# A minibinder for a MoaD/ThiS family protein

Our target is a MoaD/ThiS family protein from Chloroflexota.

Target sequence: MKIEVNLVAAYKLIAQKGRLTLELPEKSSVHDVIKAVVKTAPALKSHWLEKDGSPSQQLHPFLNGDDVSTLSEGLNTCLETGDSLEFIPPLSGG

Starting binder sequence: GREEALELIDEFEREVENADDDEVSPRSRRLLRRVVRKMRELYDDEDSPISDQELAFIAEVALRYFRLFYRHRSGGQEPFERQLRDFLRNN

All structures and binding effects here come from a computer model, and none is measured.

## Helices 3 and 4 and the connecting loop

We begin with arginine in place of Gln83, on the binder's helix 4. The variant is a poorer predicted binder than the starting design, which remains the reference, our best design so far. Glutamine rests against the target's Leu91 and hydrogen bonds to its backbone. Arginine only grazes that residue, so the longer side chain seems to give up a well-placed bond for nothing.

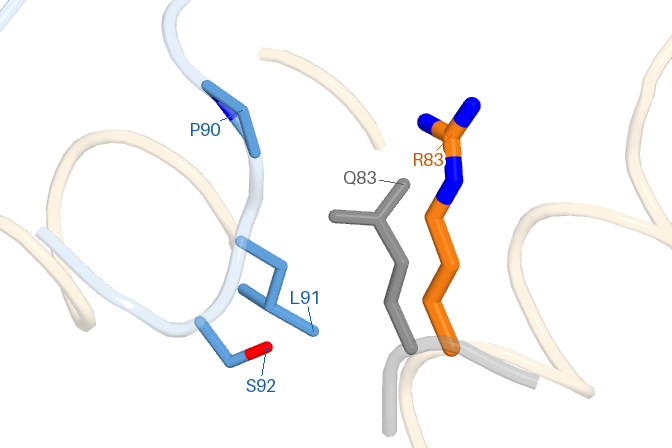
Arginine in place of Gln83 near target Pro90, Leu91 and Ser92, with the old side chain gray, the new one orange and the target's residues blue. Dashes in these pictures mark polar contacts in a single prediction; the text goes by what most predictions agree on, which may be fewer bonds.

Now take four mutations on helix 3: serine in place of Val61, phenylalanine in place of Tyr65, arginine in place of Leu68 and tyrosine in place of Phe69. Together they are predicted to stabilize the complex, and all four enter the reference.

Ser61 trades valine's nonpolar contacts for a hydrogen bond to the backbone of target Pro89. Phe65 gives up tyrosine's backbone bonds but lies against a broader surface: the target's His60, Phe62 and Ile88 through Leu91. Arg68 and Tyr69 keep their predecessors' packing while adding, respectively, a salt bridge to target Glu86 and a hydrogen bond to target Asp67. The binder's Glu60 loses its salt bridge to target Lys12. This variant alone cannot tell us which mutation matters most.

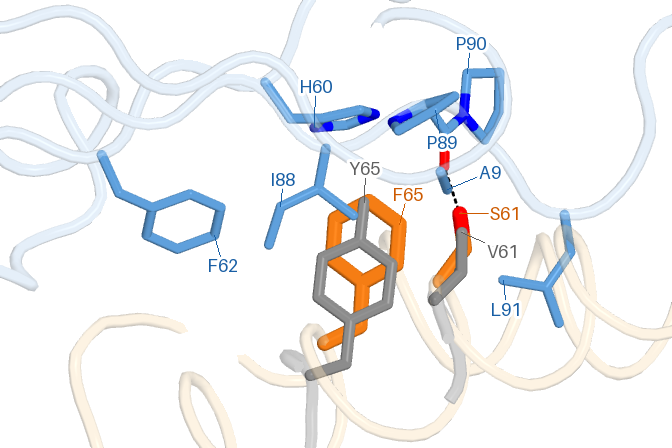
Phenylalanine in place of Tyr65 and serine in place of Val61, with target His60, Phe62 and Ile88 through Leu91.

Next we have valine in place of Tyr69 and, in the loop, arginine in place of Ser74, phenylalanine in place of Gly75 and tyrosine in place of Gly76. By the model, this variant is much less likely to bind. Arg74 forms a salt bridge with target Asp66 and Phe75 meets target His60, Phe62 and Asp67, but Val69 loses tyrosine's hold on the last two. That loss may outweigh the gains, or the loop may need its flexible glycines.

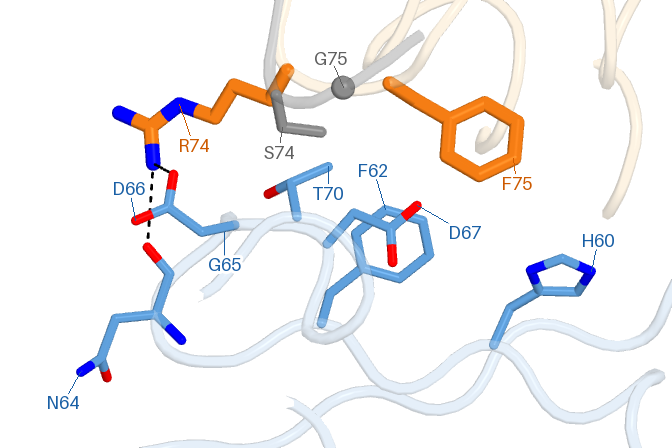
Arginine in place of Ser74 and phenylalanine in place of Gly75, with target His60, Phe62 and Asn64 through Asp67.

Tyrosine in place of Glu60, on helix 3, gives a far poorer predicted binder. Glutamate sits against the target's Ala9, whereas the variant cannot be placed on the target with confidence. Perhaps the ring is too bulky or the charge matters, but we have no reliable contacts to judge from.

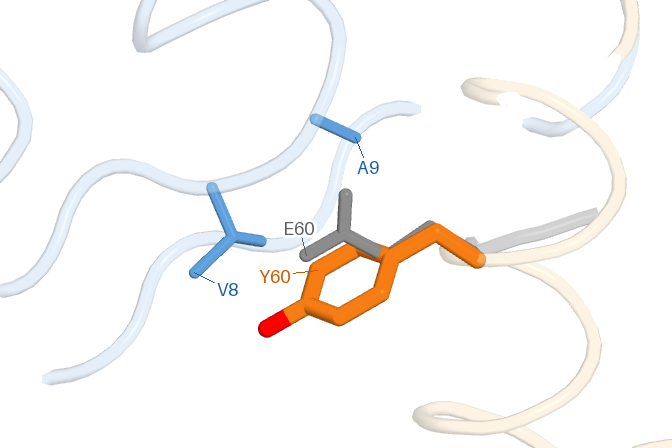
Tyrosine in place of Glu60 near target Val8 and Ala9, with the variant superimposed on the earlier design's pose.

Consider aspartate in place of Glu60, asparagine in place of Phe65, tyrosine in place of Arg68 and glutamine in place of Asn90. The combination is far inferior by the score. Asp60 hardly reaches target Ala9, and the small, polar Asn65 only skims the surface that phenylalanine covers. Tyr68 hydrogen bonds to target Glu86 without pairing charges, and Gln90 just brushes target Ser92. Lost nonpolar packing is a plausible cause, though the mutations are not separated.

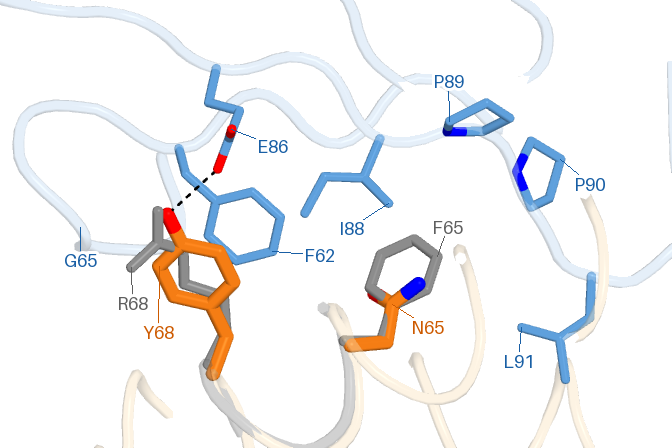
Asparagine in place of Phe65 and tyrosine in place of Arg68, with target Phe62, Gly65, Glu86 and Ile88.

## The target's tail and the patch around its His60

With arginine in place of Glu54, early in helix 3, we get a better predicted binder and a new reference. Glutamate makes no lasting contact, while arginine hydrogen bonds to the backbone of target Ser92. Arginine can donate to an exposed carbonyl and glutamate cannot, which may explain the gain.

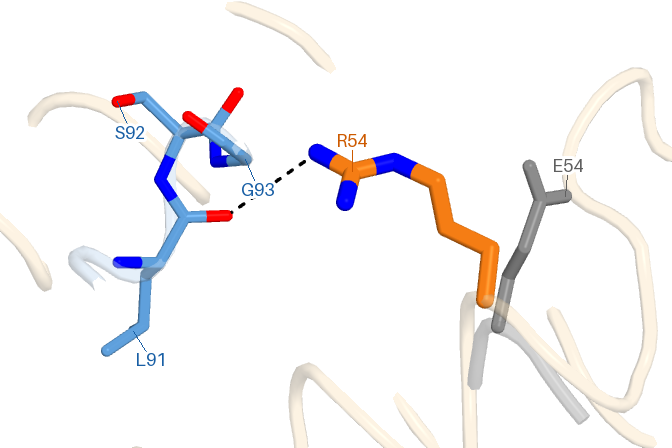
Arginine in place of Glu54, with target Leu91, Ser92 and Gly93.

On helix 4, arginine in place of Pro79 makes binding more likely, by the model, and is carried forward. Proline has no stable contact with the target. Arginine hydrogen bonds to target His60 and Ser69 and forms a salt bridge with Asp67. The binder's Ser74 and Gln83 also gain hydrogen bonds, to the target's Asp67 backbone and His60 respectively. The benefit probably comes from reaching this patch.

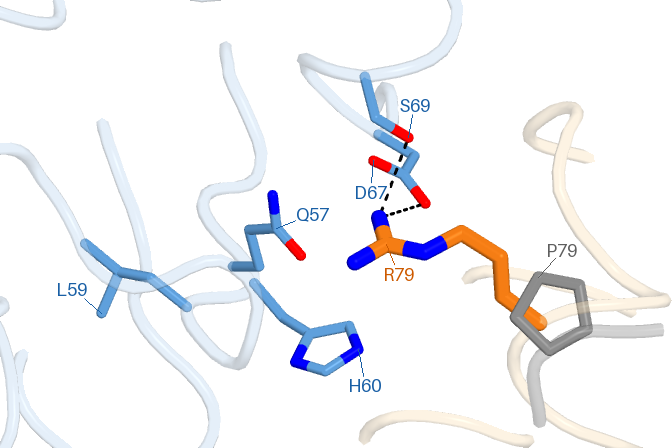
Arginine in place of Pro79, with target His60, Asp67 and Ser69.

What about tyrosine in place of Phe65, restoring the original residue? It is predicted to destabilize the complex. Tyrosine regains hydrogen bonds to the backbone of target Ile88 and Pro89 but no longer rests on Pro90 and Leu91. Broad nonpolar contact appears to be worth more here than bonds from a hydroxyl, which has to shed water to make them.

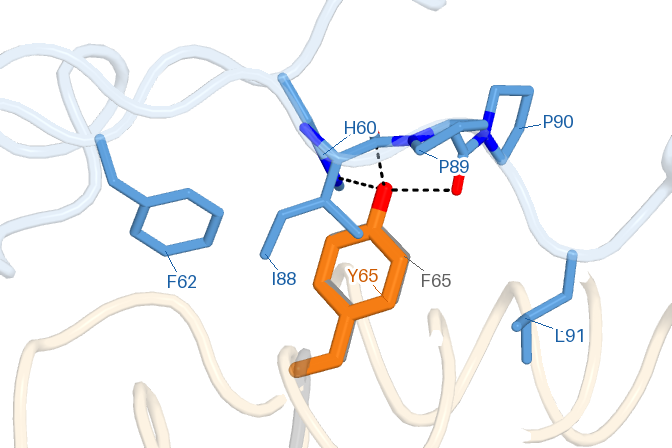
Tyrosine in place of Phe65, with target His60, Phe62 and Ile88 through Leu91.

Valine in place of Gln53, on helix 3, leaves the score essentially unchanged, and the reference stands. Glutamine only brushes target Leu13 and valine makes no steady contact, so there seems to be little to lose.

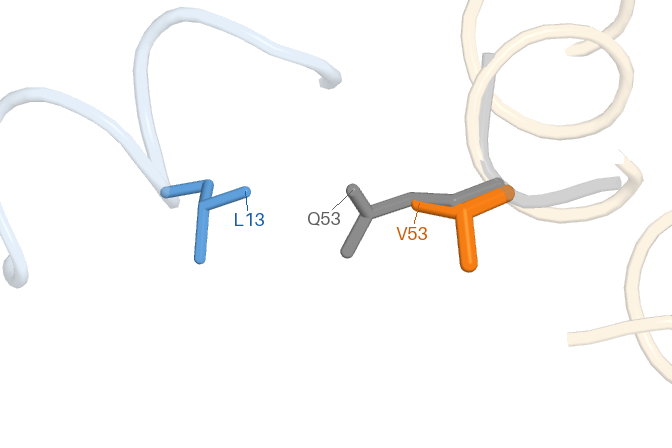
Valine in place of Gln53 near target Leu13.

In the loop, asparagine in place of Gly75 gives an equally good predicted binder and is not adopted. Asparagine settles against target Thr70, which glycine barely reaches, and the backbone hydrogen bond made by binder Ser74 shifts from target Asp67 to Gly65. These look like small adjustments at the rim.

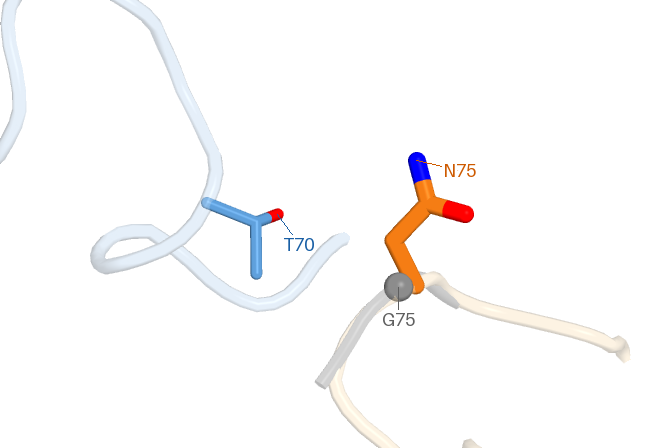
Asparagine in place of Gly75 beside target Thr70.

We then combine histidine in place of Gly75, asparagine in place of Gly76, serine in place of Arg79 and valine in place of Gln83. This variant is predicted to destabilize the complex greatly. Both new loop residues touch target Thr70, and Asn76 hydrogen bonds to target Asp67 and Ser69. But Ser79 loses all of arginine's contacts, and Val83 packs against target Leu91 without glutamine's hydrogen bonds. Apparently the new loop contacts cannot make up for those lost on helix 4.

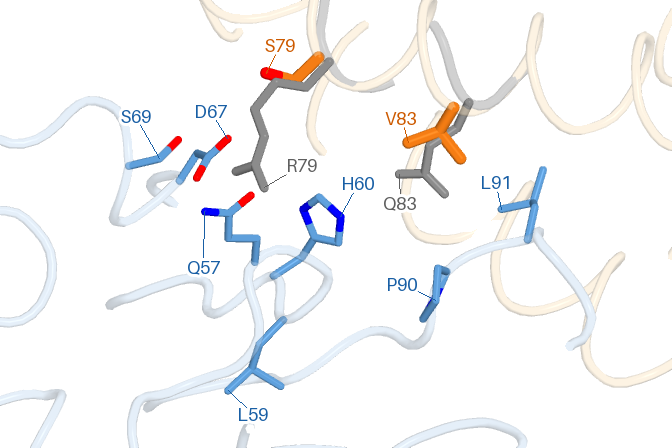
Serine in place of Arg79 and valine in place of Gln83, with target His60, Asp67, Ser69, Pro90 and Leu91.

Leucine in place of Arg79, on its own, is inferior by the score. Leucine barely reaches target Asp67 and Ser69 and has no contact with His60, and the binder's Ser74 and Gln83 each lose a hydrogen bond. It seems to remove arginine's polar network without supplying useful packing in return.

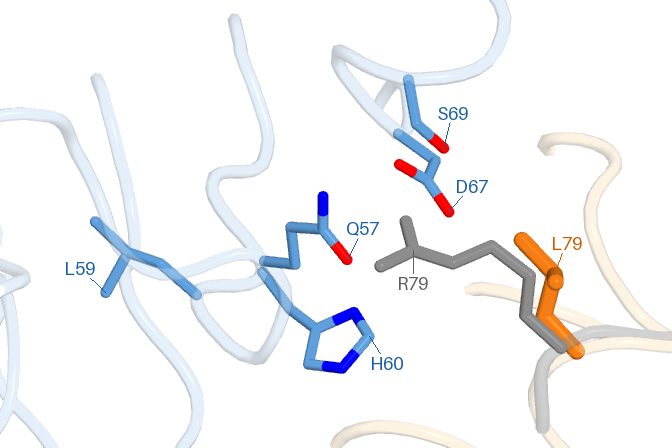
Leucine in place of Arg79, with target His60, Asp67 and Ser69.

## Along helix 3

Tryptophan in place of Phe65 yields a much poorer predicted binder. The larger ring hydrogen bonds to the backbone of target Pro89 but, like tyrosine, gives up Pro90 and Leu91. Binder Arg79 and Gln83 also lose their bonds to target His60. I infer that the extra bulk disturbs both this site and its neighbors.

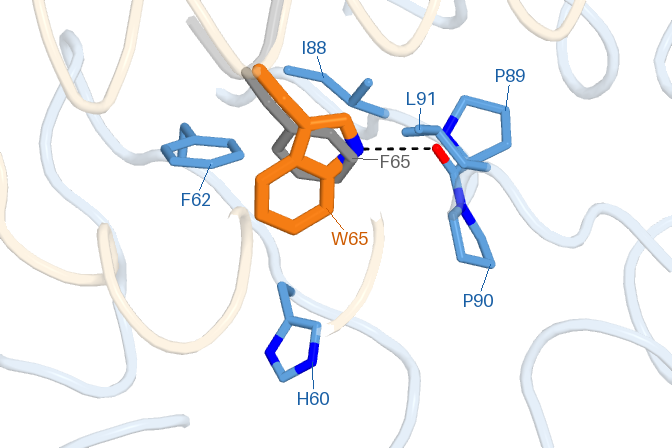
Tryptophan in place of Phe65, with target His60, Phe62 and Ile88 through Leu91.

With leucine in place of Ile58, the complex is predicted to be about as stable as before, so we keep isoleucine. Leucine makes fuller contact with target Leu91, but the binder's Phe65 loses its own contact there. One nonpolar contact appears simply to replace another.

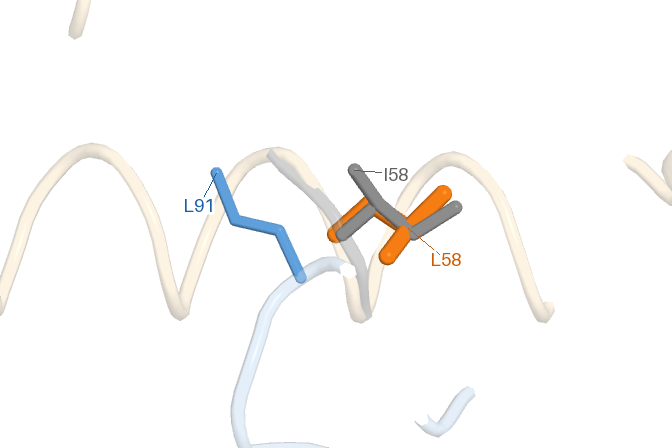
Leucine in place of Ile58 beside target Leu91.

Leucine in place of Arg71 is superior by the score and joins the reference. Neither side chain makes a sustained contact with the target, so the contacts do not explain this result. An effect within the binder itself is possible.

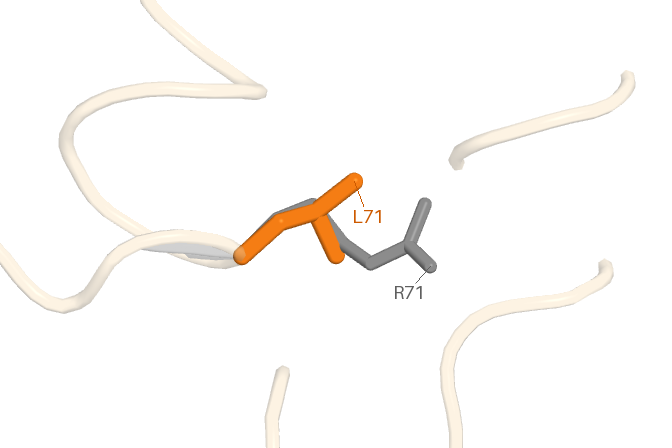
Leucine in place of Arg71, with no target residue close enough to be drawn.

A variant with phenylalanine in place of Arg64 is about as likely to bind, by the model, and the reference is unchanged. The ring keeps arginine's packing on target Val8 and Ile88 but loses the salt bridge to Glu86. Binder Glu60 regains its salt bridge to target Lys12, while binder Gln83 loses its bond to target His60. Either the changes balance, or packing is the main job at this position.

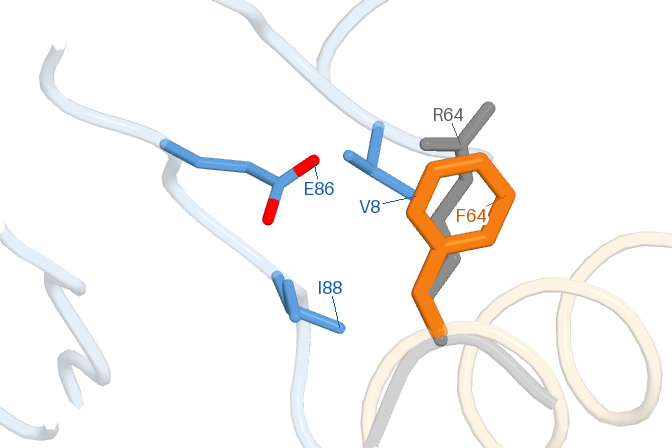
Phenylalanine in place of Arg64, with target Val8, Glu86 and Ile88.

## Around the target's Asp67 and Pro89

Here we have glutamate in place of Ser61, leucine in place of Tyr69, methionine in place of Arg79 and tryptophan in place of Phe87. The result is a far poorer predicted binder, with no trustworthy docked arrangement. In the reference, Ser61 bonds to the backbone of target Pro89, Tyr69 and Arg79 engage target Asp67, and Phe87 rests on target Leu91. Glutamate would suit a backbone carbonyl poorly, and leucine and methionine cannot pair with aspartate, but we cannot single out a cause.

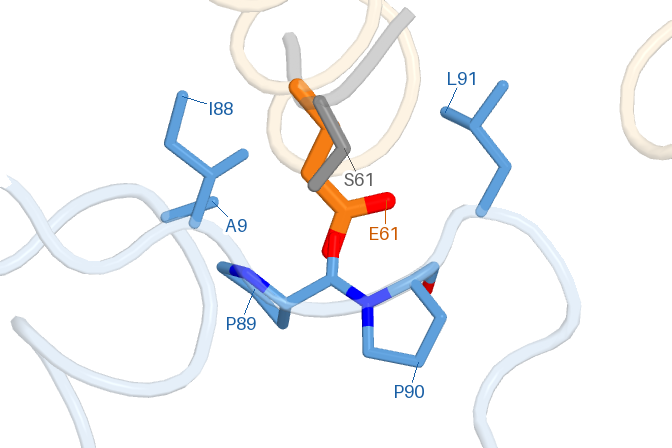
Glutamate in place of Ser61, with target Ala9 and Ile88 through Leu91.

Phenylalanine in place of Gly76 makes binding less likely, by the model. The ring packs against target Thr70, which glycine only grazes. However, binder Ser74 rearranges its hydrogen bonds, and binder Arg68 and Phe87 lose contact with target Gly65 and Leu91 respectively. Replacing this glycine may reshape the loop at the expense of packing elsewhere.

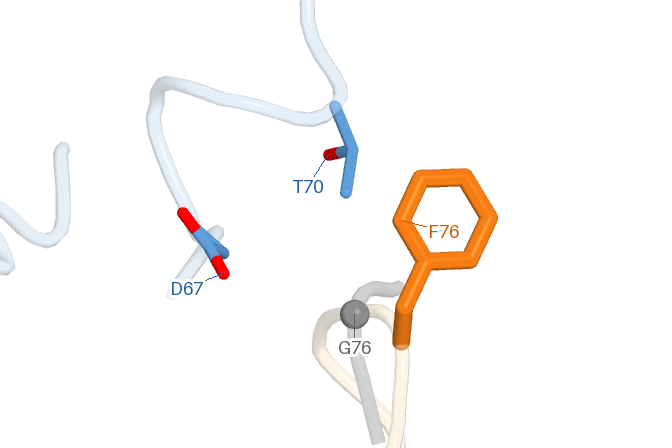
Phenylalanine in place of Gly76, with target Asp67 and Thr70.

Phenylalanine in place of Arg79 is comparable by the score, and arginine stays. The ring forgoes arginine's hydrogen bonds and salt bridge but packs against target His60, as binder Phe65 and Gln83 lose their contacts with it. So the charge looks dispensable. Arginine and phenylalanine both engage His60 and leucine does not, which may be what counts.

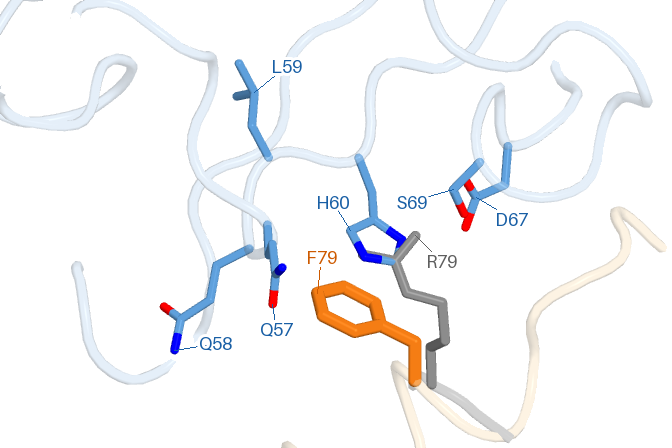
Phenylalanine in place of Arg79, with target His60, Asp67 and Ser69.

## The whole interface

The best design overall carries Arg54, Ser61, Phe65, Arg68, Tyr69, Leu71 and Arg79. It is a far better predicted binder than the starting design, and its interface is modelled with confidence.

Final binder sequence: GREEALELIDEFEREVENADDDEVSPRSRRLLRRVVRKMRELYDDEDSPISDQRLAFIAESALRFFRRYYLHRSGGQERFERQLRDFLRNN

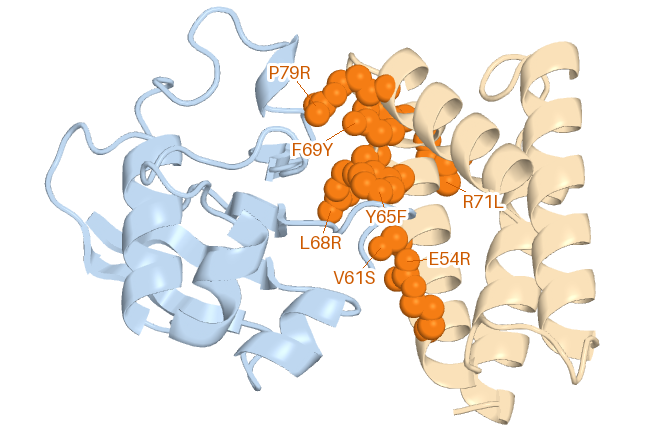
The final complex, with the target pale blue, the binder pale orange and the side chains that differ from the start as orange spheres.

What does this target want? The predictions favor phenylalanine at binder position 65, covering the target's His60, Phe62 and Ile88 through Leu91. Around it they favor hydrogen bond donors for the backbone of the target's tail: Arg54, Gln83 and Ser61. Position 79 does best with a side chain that engages target His60, whether arginine or phenylalanine, and position 64 accepts either of those against target Val8 and Ile88.

Binder Arg68 and Tyr69 combine packing on target Phe62 with polar bonds to Glu86 and Asp67, although they, like Ser61, are supported only as part of a group. Binder Phe57, His72 and Phe87 add contacts whose individual worth is untested, and leucine is favored at position 71 for reasons the interface does not reveal.

The predictions argue against tyrosine or tryptophan at binder position 65, tyrosine at 60, phenylalanine at 76, leucine at 79 and arginine at 83. Above all, they favor new contacts that leave the existing packing and hydrogen bonds intact.